The target is a lipocalin-like domain-containing protein from Tamlana.

Target sequence: MKKVVVLFVVLSSFLWSCSGDSENGSNQETDALVGTWVAQNIETTGTATFEVLDQNITAPIAGEGYDVDFSLTFSENPNNYTTEGSFGLEISVTYLFQTVSERIDDQEFLGNGTWSKDGNVLTITENGETTVLTISELTNTSLVLTAQETETITEDGLTYESEFDLEVSFVKQ

Starting nanobody (VHH), numbered sequentially: QVQLVESGGGLVQVGGSLRLSCVVSGSFSFLSPMGWYRQAPGKRREMVADILVLSLTFYAGSVKGRFTISRDNAKKTSYLQMNNVKPEDTGVYYCRLLYRGAYWGQGTQVTVSS

This is the structural model for those sequences.
């Protein structure tokens, strides 16, 4: 069975600055990030809105990890990260009183590359592609990474808008 | 860079069936909308079908009940199953992906003959 490597990339074409109300999220424990983190849960929630042929469709979307079996390892000097393992994602969409669900197996999280941290902003780079995450929690035993992505595309009478929140929780090995 | 390649076009008899495929190369999101459009000679390109999120689909009235759009995210592929084709289905069929912009394939010709 051939695995399809799909990074969770819900990014606009603009660079993101994660400086928000929690800018005081500069984690004084940069050493706490270094180590191996075992994923416990991955969730996404959001909405997708489509304007097609003068009709507006808004679809709430929820995603929950299943068979979560991956780890994320950070090292320092140099700042490298690696990931091992995979997860499944069950995504549901509700529209017109119907809920449709689909399972997407064998997803990989982030790949391998380099990292940098500025306060609670974690920047991951793999093969020249940059992903920006928020460190919403970092202790000696717990890590929570979050991201929010929005997108708007208009093409040939179709307007697509989306807003997604991602949360991944880890415990230190 | 994202690129889309259609295949499966050709000559088909009225009332027959044909399956088009669109393979995406490069990065995309399994949540990104994929669609099929067509253009007959001398006409504007028109929407045929769209798969918006997962299996949420939308069809032009002229093809509803005859055509089915689907996707296989593991293969990065969108499909358009065309059944009970009619002469007015003749045209160049393009696939489209919405992922940090709109991307189009080069098209595949479908010709319906009697």
């Amino acid at each position: 069975m051939k695995k399809v490597v799909v990074l969770f990339v819900v990014l606009s074409s603009f660079l993101w600055s994660c400086s928000g109300d929690s800018e005081n999220g500069s984690n004084q424990e940069t050493d706490a990030l270094v180590g191996t983190w075992v994923a416990q849960n991955i969730e996404t929630t959001g909405t997708a809105t489509f304007e097609v042929l003068d009709q507006n469709i808004t679809a709430p979307i929820a995603g929950e990890g299943y068979d979560v079996d991956f780890s994320l390892t950070f090292s320092e000097n140099p700042n490298n990260y690696t990931t091992e393992g995979s997860f499944g994602l069950e995504i549901s969409v509700t529209y017109l009183f119907q809920t449709v669900s689909e399972r997407i197996d064998d997803q990989e999280f982030l790949g391998n590359g380099t990292w940098s941290k500025d306060g609670n902003v974690l920047t991951i780079t793999e093969n020249g592609e940059t992903t920006v995450l928020t460190i919403s929690e970092l202790t000696n035993t717990s890590l929570v990474l979050t991201a929010q992505e929005t997108e708007t595309i208009t093409e040939d009478g179709l307007t697509y808008e989306s807003e997604f929140d991602l949360e991944v929780s880890f415990v230190k090995q | 860079q994202v690129q889309l390649v259609e295949s499966g076009g050709g000559l088909v008899q009225v009332g027959g069936s044909l399956r088009l495929s669109c393979v995406v190369s490069g990065s995309f999101s399994f949540l990104s909308p994929m669609g099929w459009y067509r253009q007959a000679p001398g006409k504007r390109r028109e929407m045929v079908a769209d798969i918006l999120v997962l299996s949420l689909t939308f069809y032009a009235g002229s093809v509803k009940g005859r055509f089915t759009i689907s996707r296989d995210n593991a293969k990065k592929t969108s499909y358009l199953q065309m059944n009970n084709v009619k002469p007015e289905d003749t045209g160049v069929y393009y696939c489209r992906l919405l992922y940090r912009g709109a991307y189009w394939g080069q098209g595949t010709q479908v010709t319906v003959s009697s």

All structures and binding effects described here are computed rather than measured.

The first candidate combines p.Phe58His in CDR2 with p.Leu98Val in CDR3 and shows much poorer predicted binding than the starting design. Originally, binder Phe58 rests against target Val52, and binder Leu98 against target Ile153, Leu158 and Tyr160. The variant cannot be placed reliably on the target. Histidine is more polar and valine shorter, so either could weaken a hydrophobic contact.

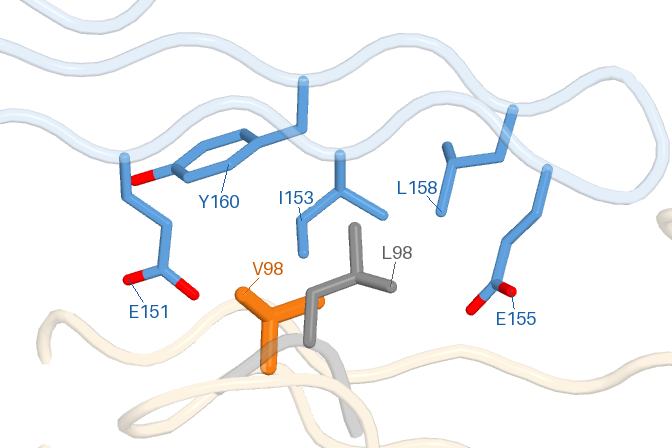
Close-up of p.Leu98Val near target Ile153, Leu158 and Tyr160, with the old side chain gray, the new one orange and target residues blue. The close-ups each come from a single predicted structure, whose polar contacts are dashed; a bond that most other predictions lack is treated as absent in the text.

As a result of p.Leu98Gly alone, much of the predicted affinity is lost. No dependable binding mode emerges. Glycine removes the whole side chain that meets target Ile153, Leu158 and Tyr160, suggesting that this patch needs a nonpolar group to cover it.

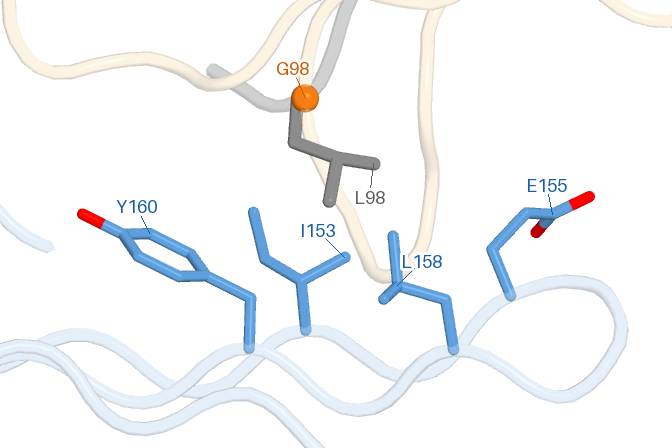
p.Leu98Gly, overlaid on the earlier pose, with target Ile153, Leu158 and Tyr160.

The modelled interface after p.Arg96Gly and p.Leu98Lys, both in CDR3, is plausibly far less stable. Both original residues touch target Leu158, and the variant's placement is uncertain. Lysine would bring a charge to a hydrophobic patch while glycine strips away a neighboring contact, but their effects are not separated here.

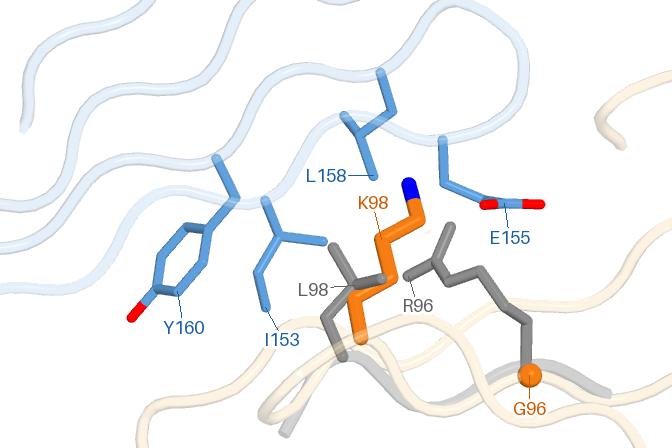
p.Arg96Gly and p.Leu98Lys, overlaid on the earlier pose, with target Ile153, Leu158 and Tyr160.

Modeling suggests that, upon p.Arg96Gly by itself, the binder loses much of its affinity. This mutation is thus enough to leave the complex poorly defined. Beyond losing the contact with target Leu158, glycine may make the base of CDR3 too flexible.

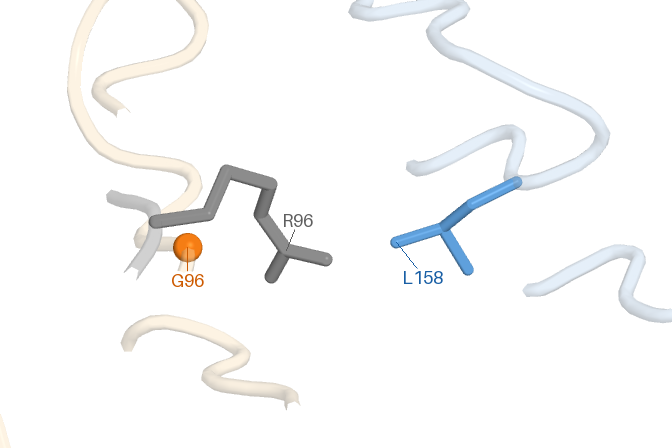
p.Arg96Gly with target Leu158.

The p.Pro33Ile variant, altered in CDR1, shows much poorer predicted binding. Binder Pro33 lies against target Tyr160, whereas the isoleucine variant finds no reliable orientation. Proline both packs well on aromatic rings and restrains the backbone, and a branched hydrophobic residue may replace neither function.

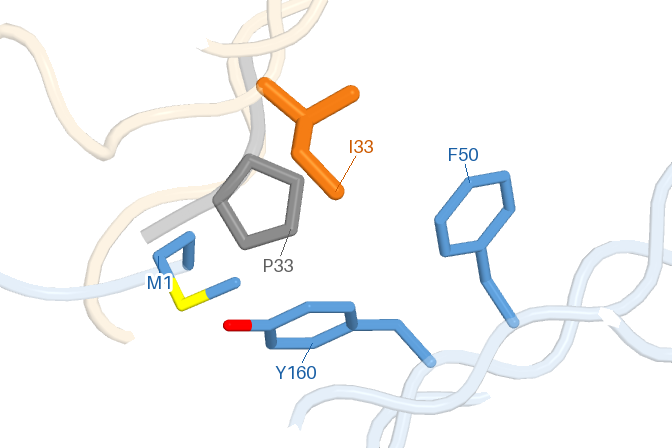
p.Pro33Ile with target Phe50 and Tyr160.

As a result of p.Leu31Tyr in CDR1, predicted affinity is gained. Binder Leu31 contacts target Ile91 and Phe164. Tyrosine gives up Ile91 but keeps Phe164 and forms a hydrogen bond to target Glu149, a combination that may explain the gain. Nearby, binder Phe30 trades target Ile104 for Thr44, binder Leu52 moves from target Phe50 to Ala48, and binder Phe58 picks up target Phe50. This candidate becomes the running best.

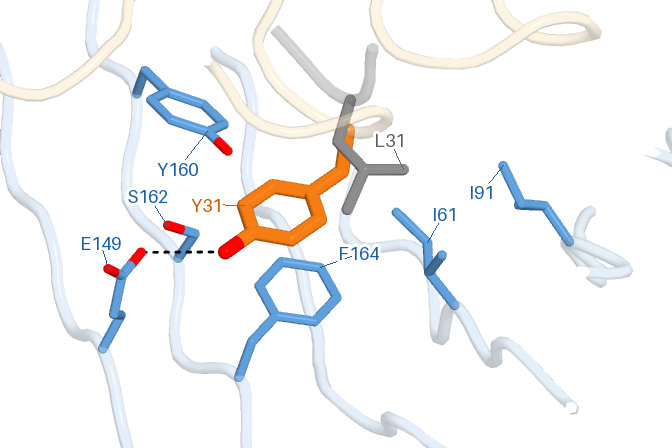
p.Leu31Tyr with target Ile91, Glu149 and Phe164.

The modelled interface after p.Tyr31Met and the CDR2 mutation p.Leu54Phe is plausibly more stable still. Binder Met31 forgoes the hydrogen bond to target Glu149 but keeps Phe164 and adds Leu7 and Ile61. Binder Leu54 contacts only target Glu102 in the running best, whereas phenylalanine spreads across Ile91, Val93, Val100, Ser101 and Glu102. Binder Asn73 gains a hydrogen bond to target Glu102, binder Phe30 returns from target Thr44 to Ile104, and binder Arg100 loses a salt bridge to target Glu149. Broader packing appears to outweigh the lost polar contacts, although neither mutation can be credited alone. Both are carried forward in the new running best.

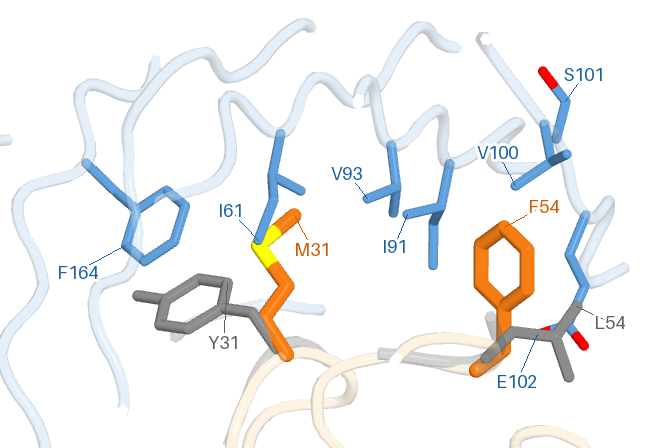
p.Tyr31Met and p.Leu54Phe with target Ile61, Ile91, Val93, Glu102 and Phe164.

Modeling suggests that, upon p.Phe58Met, the binder loses much of its affinity. Binder Phe58 covers target Phe50, Val52, Gln55 and Ile57, and methionine exchanges Phe50 for Leu53. The binder also shifts: its Asp50 leaves target Phe50 and its Met31 leaves target Phe164. New contacts, including a hydrogen bond from binder Trp104 to target Glu155, apparently do not compensate. The rigid phenyl ring may help fix the binder's orientation.

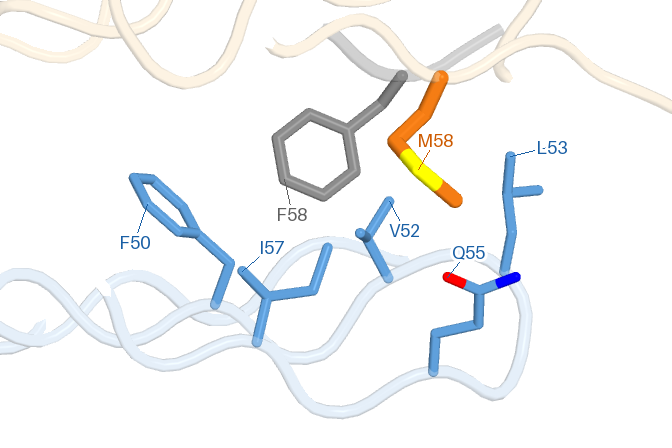
p.Phe58Met with target Phe50, Val52, Leu53, Gln55 and Ile57.

The p.Ser32Gln variant, altered in CDR1, shows much poorer predicted binding. Binder Ser32 only grazes target Tyr160, yet with glutamine the complex is no longer well defined. So slight a contact does not explain the loss, though there may be little room for a longer side chain.

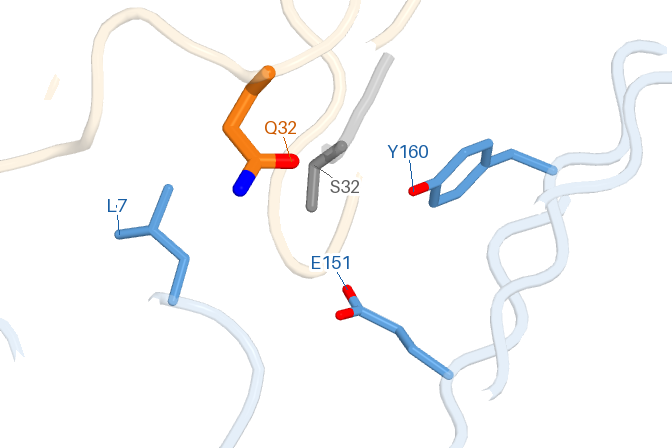
p.Ser32Gln with target Leu7, Glu151 and Tyr160.

As a result of p.Val53Gln in CDR2, predicted affinity falls sharply. Binder Val53 sits against target Ile61 and Val93, and the variant has no trustworthy placement. A longer, polar side chain probably suits these aliphatic residues poorly, since they offer its amide no partner.

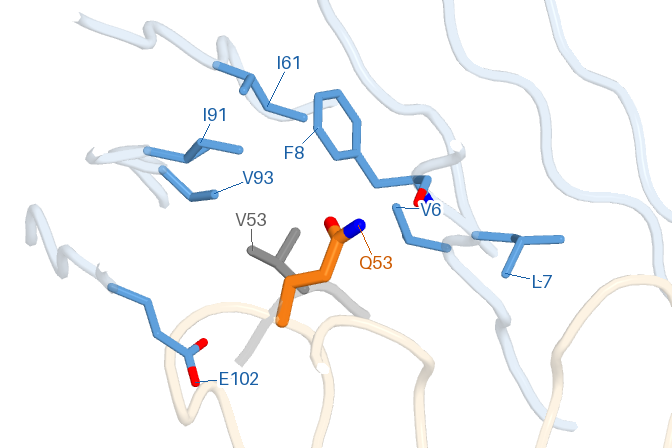
p.Val53Gln with target Ile61, Ile91 and Val93.

The modelled interface after p.Tyr59Asn in CDR2 is plausibly as stable as before. Binder Tyr59 brushes target Leu53 and Gln55, and asparagine keeps only a faint contact with Leu53, while binder Leu52 regains target Phe50. This peripheral position seems to contribute little, and the running best retains tyrosine.

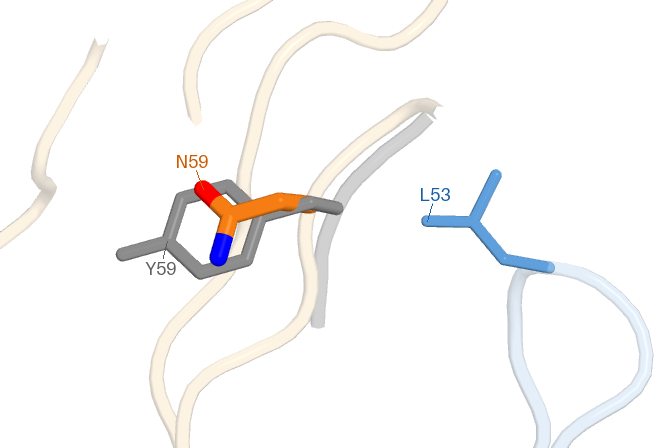
p.Tyr59Asn with target Leu53.

Modeling suggests that, upon p.Ser55Ile in CDR2 and p.Arg100Thr in CDR3, the binder loses much of its affinity. Binder Ser55 lightly touches target Val93 and Val100, while isoleucine makes no persistent contact. Binder Thr100 keeps the backbone hydrogen bond to target Glu151 and meets Val4, but lacks arginine's packing on Val10 and its hydrogen bond to the Val9 backbone. Binder Asn73 also leaves target Ile104. Either the shorter reach at position 100 or a disturbed CDR2 loop could be responsible.

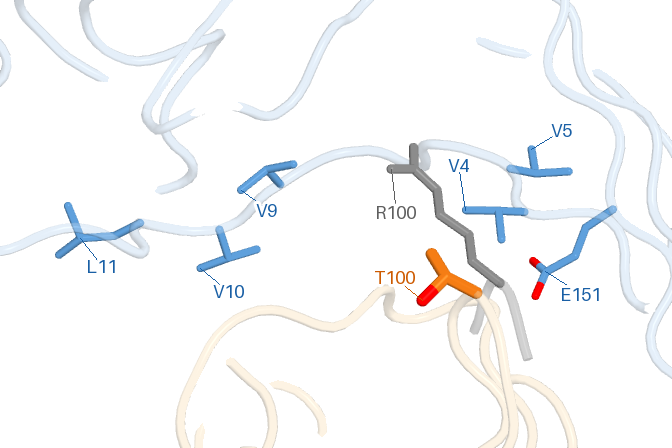
p.Arg100Thr with target Val4, Val9, Val10 and Glu151.

The p.Phe30Arg variant, altered in CDR1, shows much poorer predicted binding. Binder Phe30 nestles among target Leu7, Ile91 and Ile104, and with arginine no convincing complex is obtained. A charged group is probably unwelcome among these nonpolar side chains.

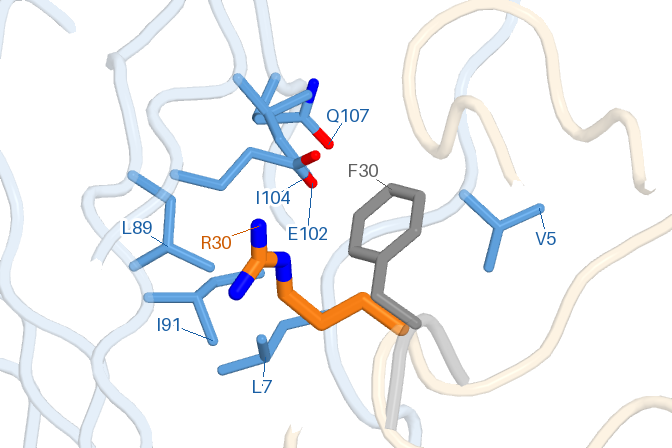
p.Phe30Arg, overlaid on the earlier pose, with target Leu7, Ile91 and Ile104.

As a result of p.Ser27Asp and p.Phe30Leu together, both in CDR1, much of the predicted affinity is lost. Binder Ser27 has no lasting contact with the target, while Phe30 meets target Leu7, Ile91 and Ile104. The variant's position is uncertain, and this pair alone cannot distinguish the added charge from the removed ring as the cause.

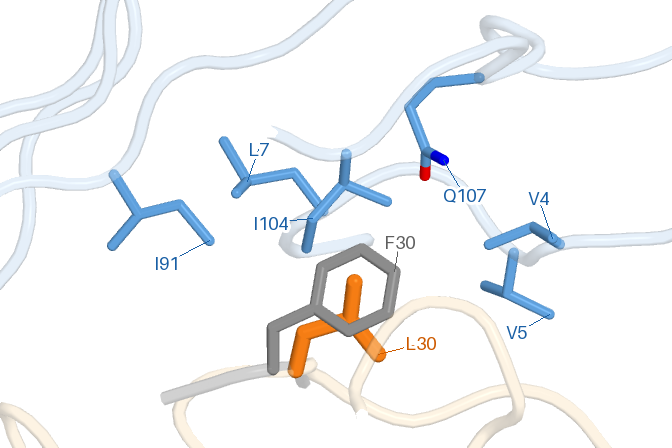
p.Phe30Leu from the double mutant, overlaid on the earlier pose, with target Leu7, Ile91 and Ile104.

The modelled interface after p.Phe30Leu alone is plausibly more stable. Leucine makes only light contact with target Ile91, Ile104 and Gln107, so its own packing does not explain the gain. Binder Met31, however, now reaches target Ile91, suggesting that a smaller nonpolar neighbor lets it settle. The preceding loss therefore points to p.Ser27Asp, alone or in combination. This candidate becomes the running best.

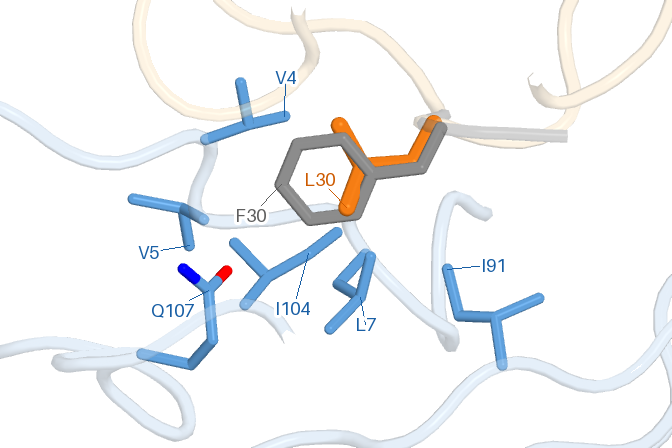
p.Phe30Leu with target Ile91, Ile104 and Gln107.

Modeling suggests that, upon p.Phe28Leu in CDR1 and p.Arg96Trp, the binder loses much of its affinity. In the running best, binder Phe28 lies on target Val4, and binder Arg96 just skims target Phe50 and Leu158. The variant cannot be oriented with confidence. Tryptophan may crowd the base of CDR3, or leucine may cover Val4 less well.

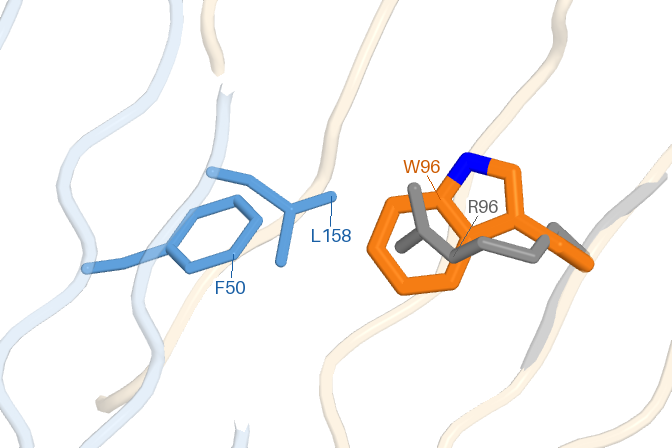
p.Arg96Trp, overlaid on the earlier pose, with target Phe50 and Leu158.

The variant with p.Phe28Thr and p.Phe58Asp shows much poorer predicted binding. It removes the binder's rings from target Val4 and from the patch of Phe50, Val52, Gln55 and Ile57, and yields no reliable complex. Aspartate on that largely hydrophobic patch is a likely liability, consistent with the methionine result, although threonine may also contribute.

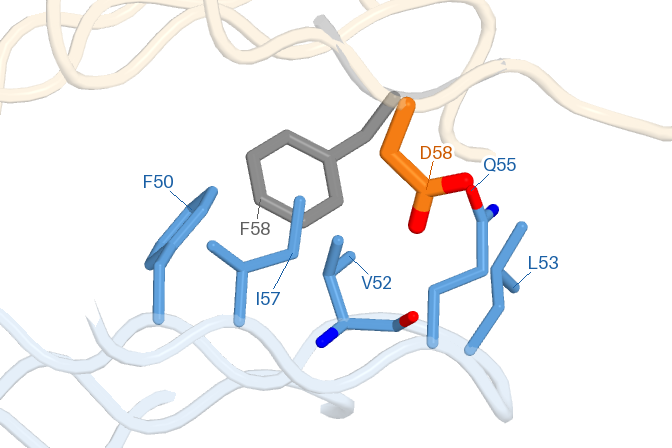
p.Phe58Asp, overlaid on the earlier pose, with target Phe50, Val52, Gln55 and Ile57.

As a result of p.Pro33Ile, now applied to the running best, predicted affinity again drops steeply. Binder Pro33 here contacts both target Phe50 and Tyr160, and isoleucine once more leaves the binding mode unresolved. The same outcome in two backgrounds supports a specific role for proline.

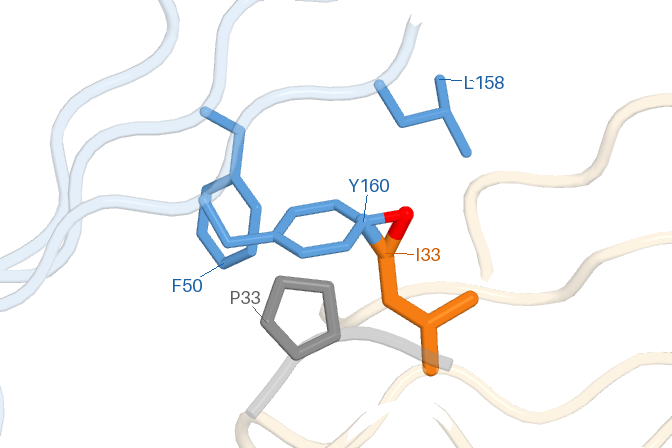
p.Pro33Ile with target Phe50, Leu158 and Tyr160.

The overall best design carries p.Phe30Leu, p.Leu31Met and p.Leu54Phe relative to the start. It is predicted to bind far better than the starting design, with a confidently modelled interface.

Final sequence: QVQLVESGGGLVQVGGSLRLSCVVSGSFSLMSPMGWYRQAPGKRREMVADILVFSLTFYAGSVKGRFTISRDNAKKTSYLQMNNVKPEDTGVYYCRLLYRGAYWGQGTQVTVSS

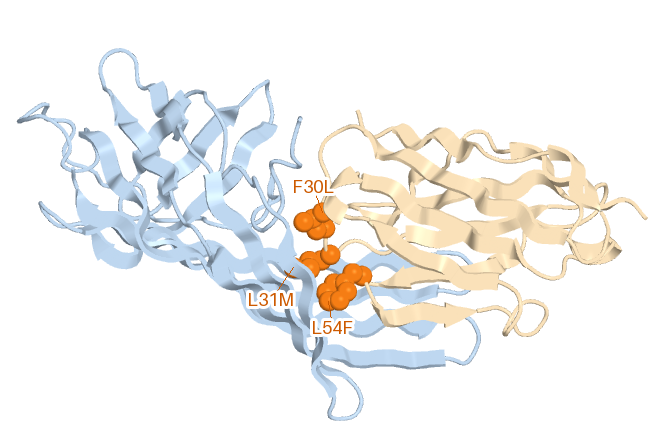
The whole final complex, with the target pale blue, the binder pale orange and side chains that differ from the start as orange spheres.

The predictions favor a binder that covers the target's strands with well-fitted nonpolar side chains. Binder Met31, Val53 and Phe54 together cover target Ile61, Ile91, Val93 and Phe164, and leucine is preferred to phenylalanine beside them at position 30. Around target Phe50, the models favor phenylalanine at binder position 58, which also reaches target Val52 and Ile57, proline at 33, which reaches target Tyr160, and leucine at 98, which reaches target Ile153 and Leu158. Hydrogen bonds from binder Asn73 to target Glu102 and from the binder Arg100 backbone to target Glu151 supplement this packing.

The predictions disfavor charged or polar residues on the hydrophobic patches, as at binder positions 30 and 53, along with glycine at 96 or 98 and replacement of the ring at 33 or 58. Light contact does not guarantee tolerance: binder position 59 accepts asparagine, but Ser32 does not accept glutamine, and aspartate at 27 is suspect.